# Mutational analysis of a minibinder against a Woykebacteria protein

The target was the pyridoxamine 5'-phosphate oxidase N-terminal domain-containing protein from Candidatus Woykebacteria.

Target sequence: MKPSRDELKKLIFDYLSINKRMSLATCKDNVPWAATVMYAYDDDLNIYFLSKIETRKVQNILTNSKVAVTINEVTGGIGKVRGIQLEGECMMVGGLEASKAYAIFLKRYFWLRDYIPSAKQMFSKAIRDRLFKITPKKIYYLDDERFGPGGREMLEL

Starting binder sequence: MTVEEFIEAIKKKEKFLKENGVNVSITEKRVIAKNGKDEIDVDFSDPDEIIVNVDGEIYKIDRKKESPEIDSILGMIVGIIIYMAYMQ

The two are predicted to dock like this:
């Protein structure tokens, strides 16, 4: 059974809403790297994360914006697999774009920790970390129960 | 992000902030945002430094550097001020 584009977007948003972390793949000089980070997202399916500038993933991104992501923390076993796989471009954001994205990230980050932050905690994070935006080009939603074993549907953006 | 852009971003949200318990004081070179719990004071008066006072703790950001890092930090400060409206 193949979902409509709108149905697929809803399934993707629903799955994003129940997961906390993503595995982010980056690459420099044909050498891949992967790291786990917490994410947030907006209504256009852009993905946001914070990272210190000196990390290997950020150093890779600064020279090669192409990234891939998998999200599959909330999944079942054989025959009940769920997940997201995507490819896209990642860039550091600033200005008004960063202001909106950081507010979204803070709301999700502290909601997920069931914790009310102080302004000092939020600011110390902003000093240490930089905000990155992944603009997806293709997103695959994997759902064995909806699409059959190994089944997935693709949203092109 | 210029000083003018920072100030304008807060001005555009001023009504929303005040309606949600964030008192803002805005001048050409300074923004002070305070809710029931926290206060952030961002001061651009010094041409060489941005001085940020968060609940009494002072941070200095070098204005002479042009970098995506400074732009990102200033954008995130605007985001923090916006988020203070959600903290109730």
């Amino acid at each position: 059974m193949k979902p409509s584009r709108d149905e697929l977007k809803k399934l993707i948003f629903d799955y994003l809403s129940i997961n906390k972390r993503m595995s982010l793949a980056t690459c420099k000089d044909n050498v891949p790297w992967a790291a786990t980070v917490m994410y947030a997202y907006d209504d256009d399916l852009n993905i946001y994360f914070l990272s210190k500038i000196e990390t290997r993933k950020v150093q890779n991104i600064l020279t090669n914006s192409k990234v891939a992501v998998t999200i599959n923390e909330v999944t079942g076993g054989i025959g009940k697999v769920r997940g997201i796989q995507l490819e896209g471009e990642c860039m550091m954001v600033g200005g008004l774009e960063a202001s909106k994205a950081y507010a979204i990230f803070l709301k999700r980050y502290f909601w997920l920790r069931d914790y009310i932050p102080s302004a000092k905690q939020m600011f110390s994070k902003a000093i240490r970390d930089r905000l990155f935006k992944i603009t997806p080009k293709k997103i695959y939603y994997l759902d064995d129960e909806r699409f059959g074993p190994g089944g997935r549907e693709m949203l092109e953006l | 992000m210029t000083v003018e852009e920072f100030i304008e971003a807060i001005k555009k949200k001023e009504k929303f902030l005040k309606e949600n318990g964030v008192n803002v004081s805005i001048t050409e070179k300074r923004v002070i945002a305070k809710n029931g719990k926290d206060e952030i004071d961002v001061d651009f008066s010094d041409p060489d430094e941005i001085i940020v006072n968060v609940d009494g703790e002072i941070y200095k950001i070098d204005r002479k550097k042009e970098s995506p890092e400074i732009d990102s930090i200033l954008g995130m400060i605007v985001g923090i001020i916006i988020y203070m409206a959600y903290m109730q």

The structures and binding effects described here, however plausible, were computed rather than measured.

## The binder's sheet and second helix

In trial 1, the mutation V52I in binder strand 4 left predicted binding unchanged. Valine and isoleucine both lay against target F123, and binder I61 gained a contact with target I127. The site apparently had room for an extra methyl group but did not reward it, and the starting design remained the running best.

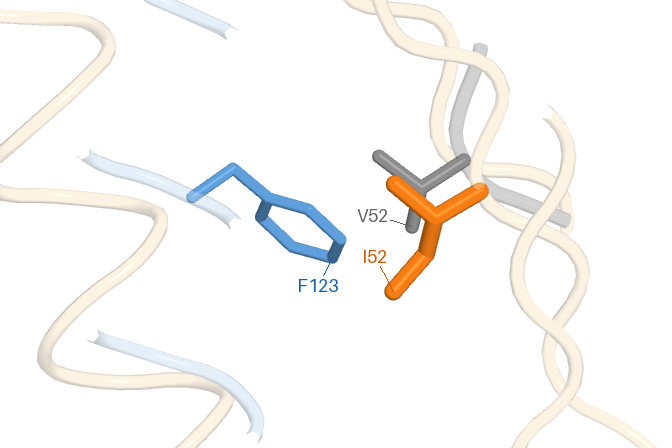
Binder mutation V52I is shown beside target F123, with the old side chain gray, the new one orange and the target blue. Each close-up shows one of several predicted models, with close polar atoms joined by dashes; the text follows the consensus of the predictions, so the two can differ.

Trial 2 placed I70G in binder helix 2, with no appreciable effect on predicted binding. Neither residue made a lasting contact with the target. Elsewhere, binder E57 reached target F123 and S124, while binder I73 lost target R130. Glycine tends to destabilize helices, but no net cost was evident here. The mutation was not kept.

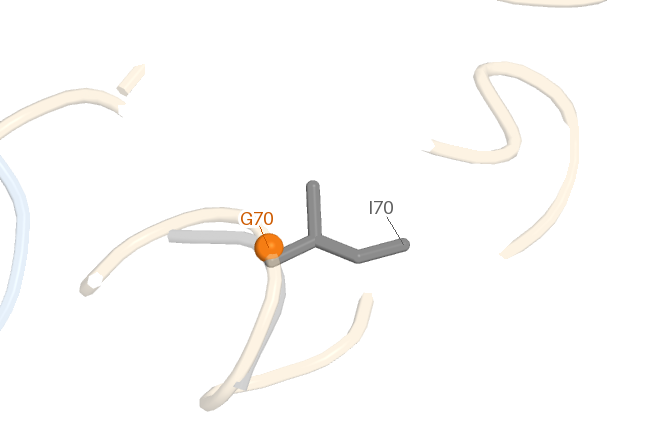
Binder mutation I70G is shown with no target residue near enough to draw.

Trial 3 combined E57Q in strand 5 with R63L in a loop, and predicted binding was reduced. Binder E57 had formed a salt bridge with target K120, whereas the neutral glutamine only rested against it. Position 63 had no persistent target contact before or after. The lost charge pair may have mattered, although an indirect effect of R63L could not be excluded. Both were discarded.

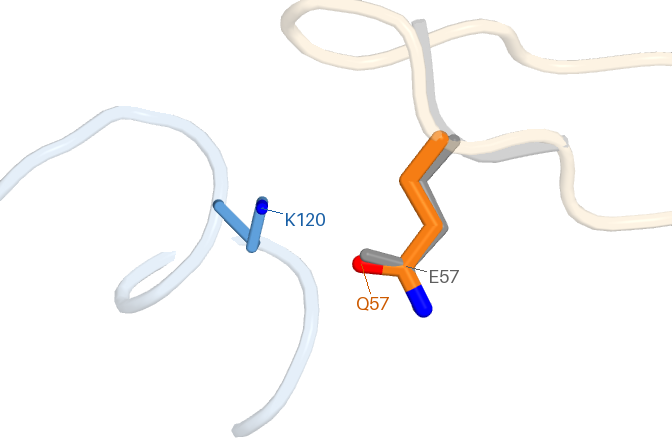
Binder mutation E57Q is shown beside target K120.

In trial 4, V54M in strand 4 and Y83L in helix 2 were together predicted to boost binding. The methionine touched target A119, K120 and F123, as valine had. The leucine retained tyrosine's contacts with target L106 and M122 but exchanged P117 for A103.

Binder I40 also reached target F123, binder M84 reached target A119, and the backbone of binder G79 hydrogen-bonded to target S99, while binder D71 lost a hydrogen bond to target G95. The smaller leucine may have let helix 2 settle closer to the target, although neither mutation was tested alone. The pair entered the running best.

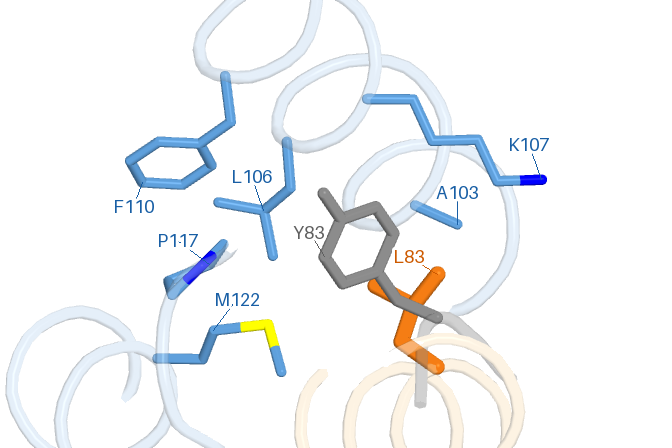
Binder mutation Y83L is shown among target A103, L106, P117 and M122.

## The two ends of helix 2

Trial 5 introduced S72I near the start of helix 2 and sharply reduced predicted binding. The serine had touched target M92 and hydrogen-bonded to the backbone of target V93, a bond that an isoleucine side chain cannot make. The mutant could not be placed reliably on the target, so there were no new contacts to explain the result. It was set aside.

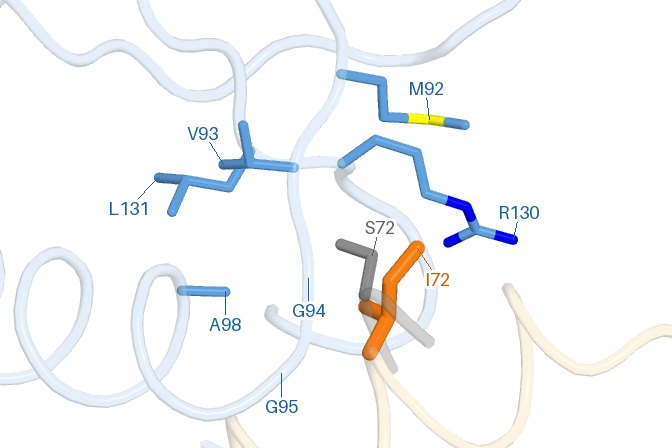
Binder mutation S72I is shown near target M92, V93, G94 and R130.

With Y86E at the other end of the helix, trial 6 improved predicted binding. The tyrosine had no stable partner on the target, whereas glutamate formed a salt bridge with target K107 and lay against target W111. An unused aromatic side chain thus gave way to a polar one that probably suited this lysine-bearing edge better. Y86E was carried forward.

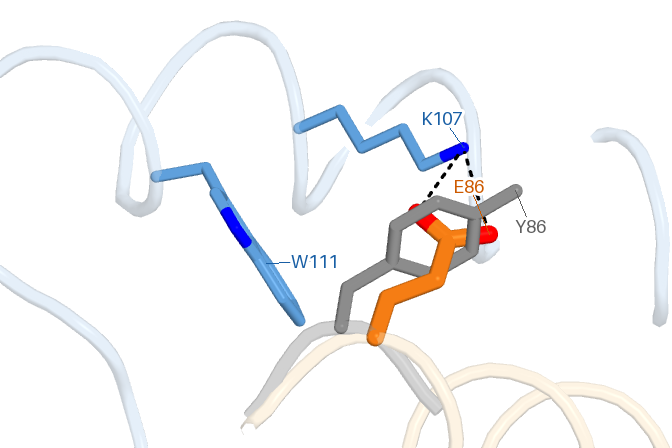
Binder mutation Y86E is shown with target K107 and W111.

Trial 7 paired the reversion M54V with S72I, and predicted binding was improved. The restored valine kept target A119, K120 and F123. Binder I72 exchanged serine's contacts for target Y102 and R130, whose ring and long aliphatic stem can suit a hydrophobic partner. Binder K37 gained a hydrogen bond to the backbone of target P117, and binder E5 and D38 reached target L96 and S118, respectively. Binder M1 left target G95 and L96, and binder E69 left target I53.

S72I had fared very differently in trial 5, when the binder carried M54 and Y86. Its effect therefore seemed to depend on the rest of the binder, although the contacts did not show how. Both mutations joined the running best.

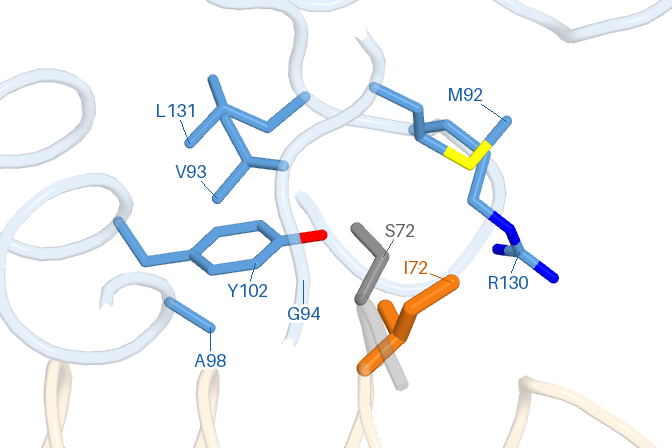
Binder mutation S72I is shown among target M92, V93, Y102 and R130.

## The face opposite the target's G95–K107 segment

In trial 8, the helix 2 mutations G75V and L83N were predicted to diminish binding. Binder G75 had only grazed target A98, S99 and Y102; valine engaged all three and made a backbone hydrogen bond to S99. The asparagine hydrogen-bonded to the backbone of target A103 and stayed against target M122, but gave up target L106 and K107. Binder V52 also lost target F123. Either bulk at position 75 or polarity at position 83 could have been responsible, and neither mutation was kept.

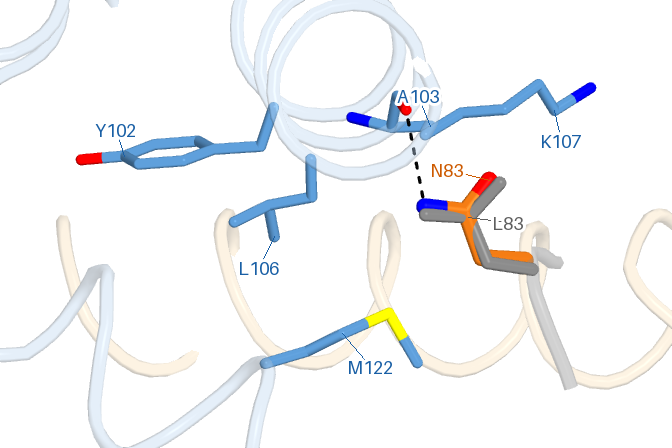
Binder mutation L83N is shown among target A103, L106, K107 and M122.

Trial 9 tested L83F alone, and predicted binding was greatly reduced. Phenylalanine kept target L106, K107 and M122 but touched P117 in place of A103, much as the original tyrosine had. Binder D55 also lost its hydrogen bond to the backbone of target K120. Because phenylalanine is also hydrophobic, the result suggested that the site preferred leucine's size and branched shape. L83 was retained.

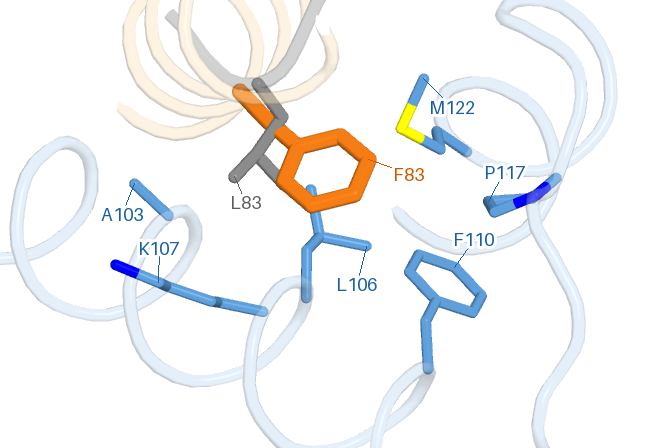
Binder mutation L83F is shown among target A103, L106, K107, P117 and M122.

The loop mutations M1F and K37E, made together in trial 10, reduced predicted binding. Phenylalanine settled against target G95 and L96, which methionine had only brushed, while binder E5 lost L96. Binder K37 had hydrogen-bonded to the backbone of target P117 and touched target S118, but glutamate held neither. A carboxylate cannot donate a hydrogen bond to a backbone carbonyl, which may account for part of the decline. The running best stayed as it was.

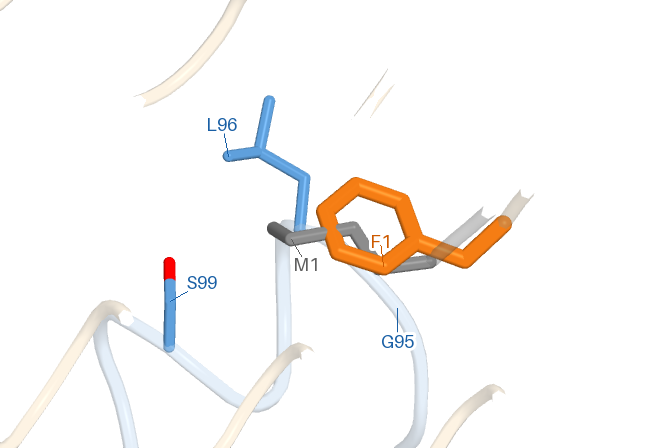
Binder mutation M1F is shown beside target G95, L96 and S99.

## The hydrophobic patch at target F123 and its rim

Trial 11 put I80K into helix 2 and was predicted to diminish binding severely. The isoleucine had nestled among target L106, A119, M122 and F123, and the lysine variant yielded no dependable model of the complex. Burying a charge among these nonpolar side chains was the likely cost. The mutation was dropped.

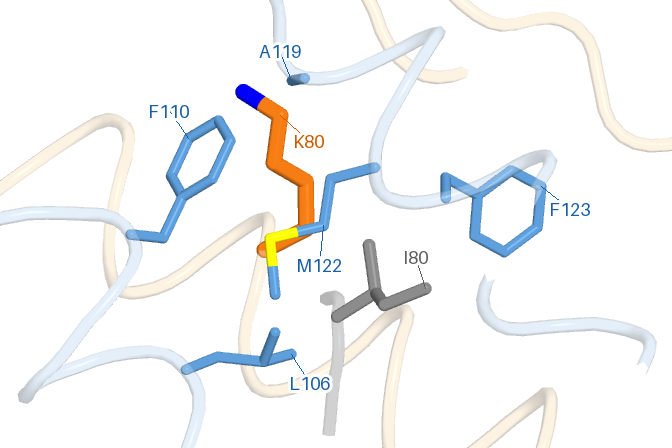
Binder mutation I80K is shown among target L106, A119, M122 and F123.

In trial 12, D38H in a loop and I77L in helix 2 greatly reduced predicted binding. Binder D38 had touched target S118 and A119 and hydrogen-bonded to the A119 backbone, while binder I77 had rested on target F123. The mutant's position on the target was uncertain. Histidine may have been a poor substitute for a compact hydrogen-bond acceptor, or leucine's different branching may have disturbed the packing. Neither was adopted.

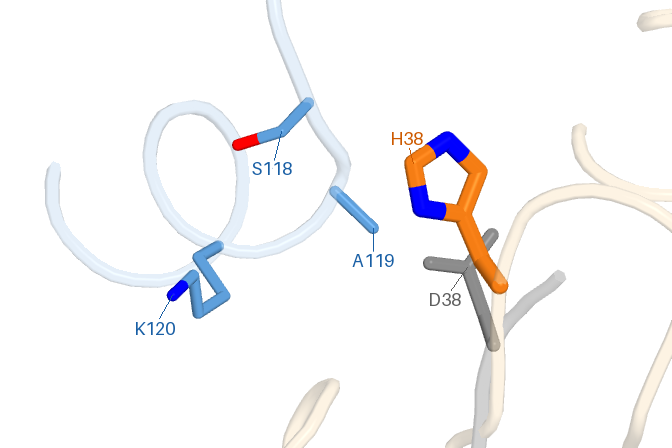
Binder mutation D38H is shown beside target S118, A119 and K120.

Trial 13 combined E57K with I72T, and predicted binding fell steeply. In the running best, binder E57 lay against target K120 and hydrogen-bonded to target S124; lysine made only a glancing contact with K120. The threonine gave up target Y102 and R130 and merely skimmed V93, G94 and A98. A new salt bridge between binder E69 and target R130 did not compensate. Lost hydrophobic packing at position 72 was a plausible cause, but it could not be separated from the charge reversal. Both mutations were discarded.

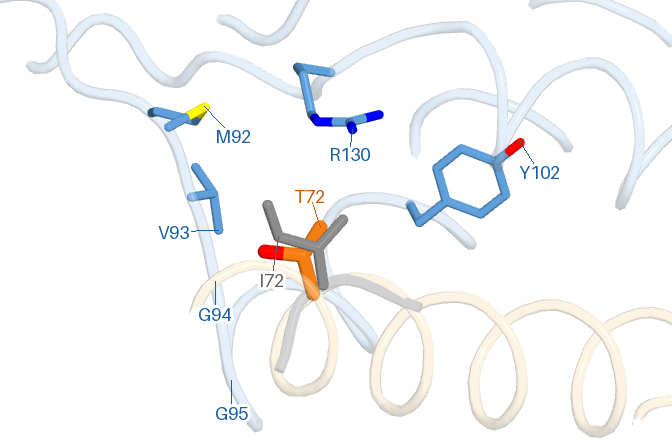
Binder mutation I72T is shown near target V93, G94, Y102 and R130.

The loop mutation D55R in trial 14 was predicted to diminish binding substantially. The aspartate had touched target K120 and hydrogen-bonded to its backbone. Arginine bonded instead to the backbone of target I116, and the binder shifted on the target, with binder K37 losing target P117 and S118. The short acidic side chain probably helped to hold the binder in register, and it was retained.

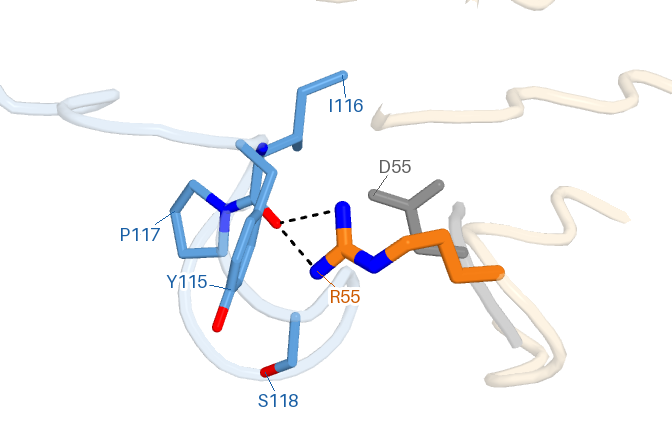
Binder mutation D55R is shown near target Y115, I116, P117 and S118, with the old binder superimposed on the new pose.

## Strand 5 and the target-facing side of helix 2

Trial 15 tested E57R, and predicted binding was essentially unchanged. Arginine lost the hydrogen bond to target S124 and approached the like charge of target R128, but it lay along target K120 and F123. The added packing may have offset those costs. A positive charge was thus tolerated here, which pointed toward I72T as the larger problem in trial 13 without proving it. The running best kept E57.

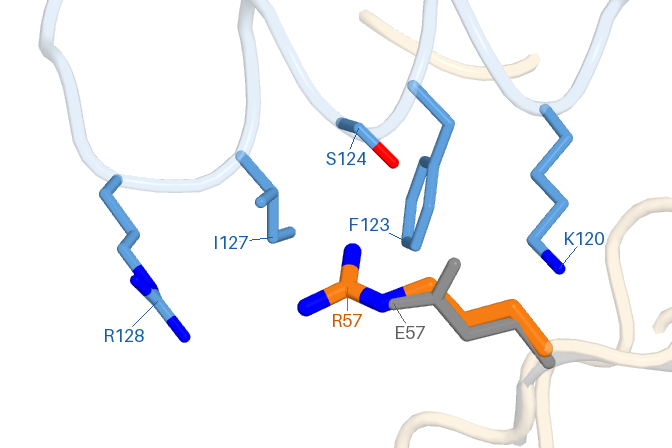
Binder mutation E57R is shown among target K120, F123, S124 and R128.

In trial 16, G75I and L83S together reduced predicted binding by a large margin. The isoleucine spread across target G94, G95, A98, S99 and Y102, whereas serine kept only target M122 from leucine's contacts. As in trial 8, binder V52 lost target F123 and binder D71 lost its hydrogen bond to target G95. A bulky residue at position 75 may have wedged the helices apart while serine left a hydrophobic site underfilled, but their separate effects were unknown. Neither was carried forward.

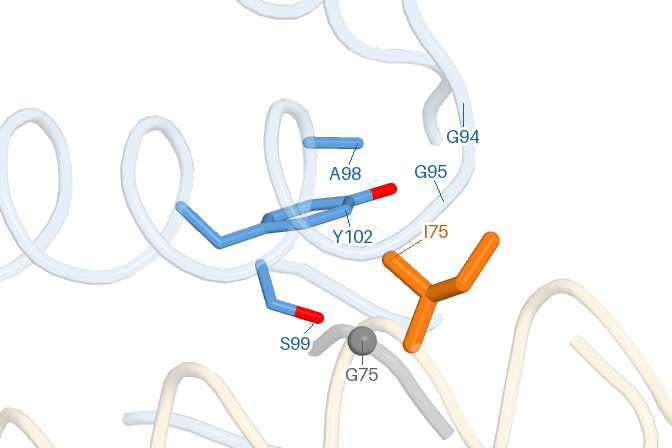
Binder mutation G75I is shown against target G94, G95, A98, S99 and Y102.

Trial 17 paired E57Y with E86Q and left predicted binding about the same. The tyrosine lay against target K120 and F123 without bonding to target S124. The glutamine lost the salt bridge to target K107 and scarcely reached that residue. Either the tyrosine compensated, or the gain in trial 6 owed more to replacing Y86 than to the charge pair. The running best was not replaced.

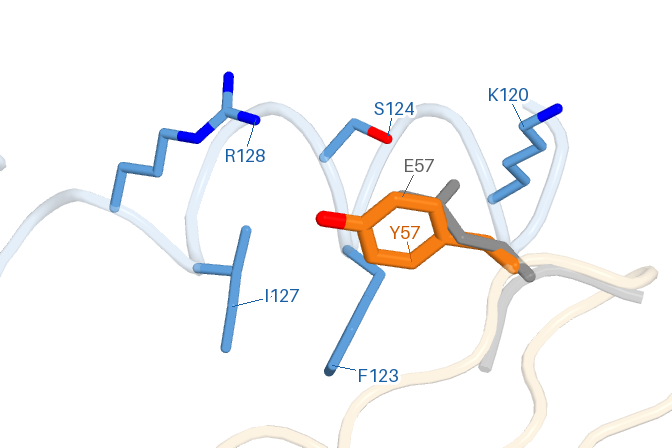
Binder mutation E57Y is shown among target K120, F123, S124 and I127.

## The whole interface

The best design overall came from trial 7. It differed from the start by S72I, Y83L and Y86E, and its predicted binding was greatly improved, with a confidently modelled interface.

Final binder sequence: MTVEEFIEAIKKKEKFLKENGVNVSITEKRVIAKNGKDEIDVDFSDPDEIIVNVDGEIYKIDRKKESPEIDIILGMIVGIIILMAEMQ

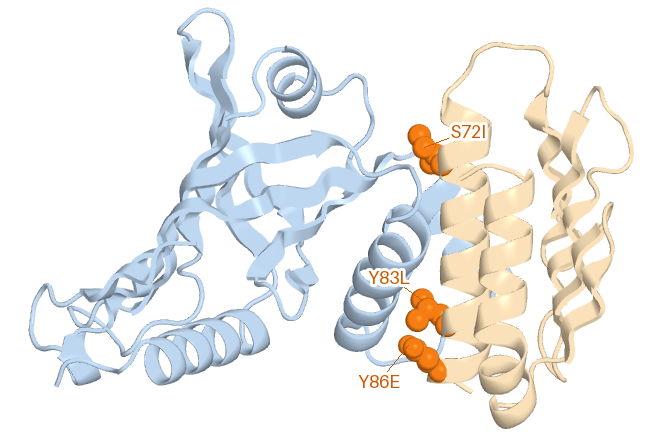
The final complex is shown with the target pale blue, the binder pale orange and the side chains that differ from the start as orange spheres.

The predictions favored a binder that covered the target's nonpolar surface at L106, A119, M122 and F123 with well-fitted aliphatic side chains. Binder I80 sat at the center, with binder V52, V54, Y59, M76 and I77 also surrounding target F123. Leucine was preferred at binder position 83, where it reached target A103. Isoleucine at binder position 72 extended the packing to target Y102 and R130, but was favored only in a binder that also carried V54.

Around the rim, the predictions favored polar side chains that hydrogen-bonded to the target backbone, most clearly binder D55 and, on the evidence of paired mutations, binder K37 and D38. Glutamate was preferred to tyrosine at binder position 86, opposite target K107, although its charge was not shown to be essential. Binder positions 52, 57 and 70 tolerated some variation without gain.

The changes to avoid, by these predictions, were lysine at binder position 80, an aromatic ring at 83 and arginine at 55. Also disfavored was a branched side chain in place of binder G75 combined with a small polar residue at 83, even though the larger side chain made more contact with the target.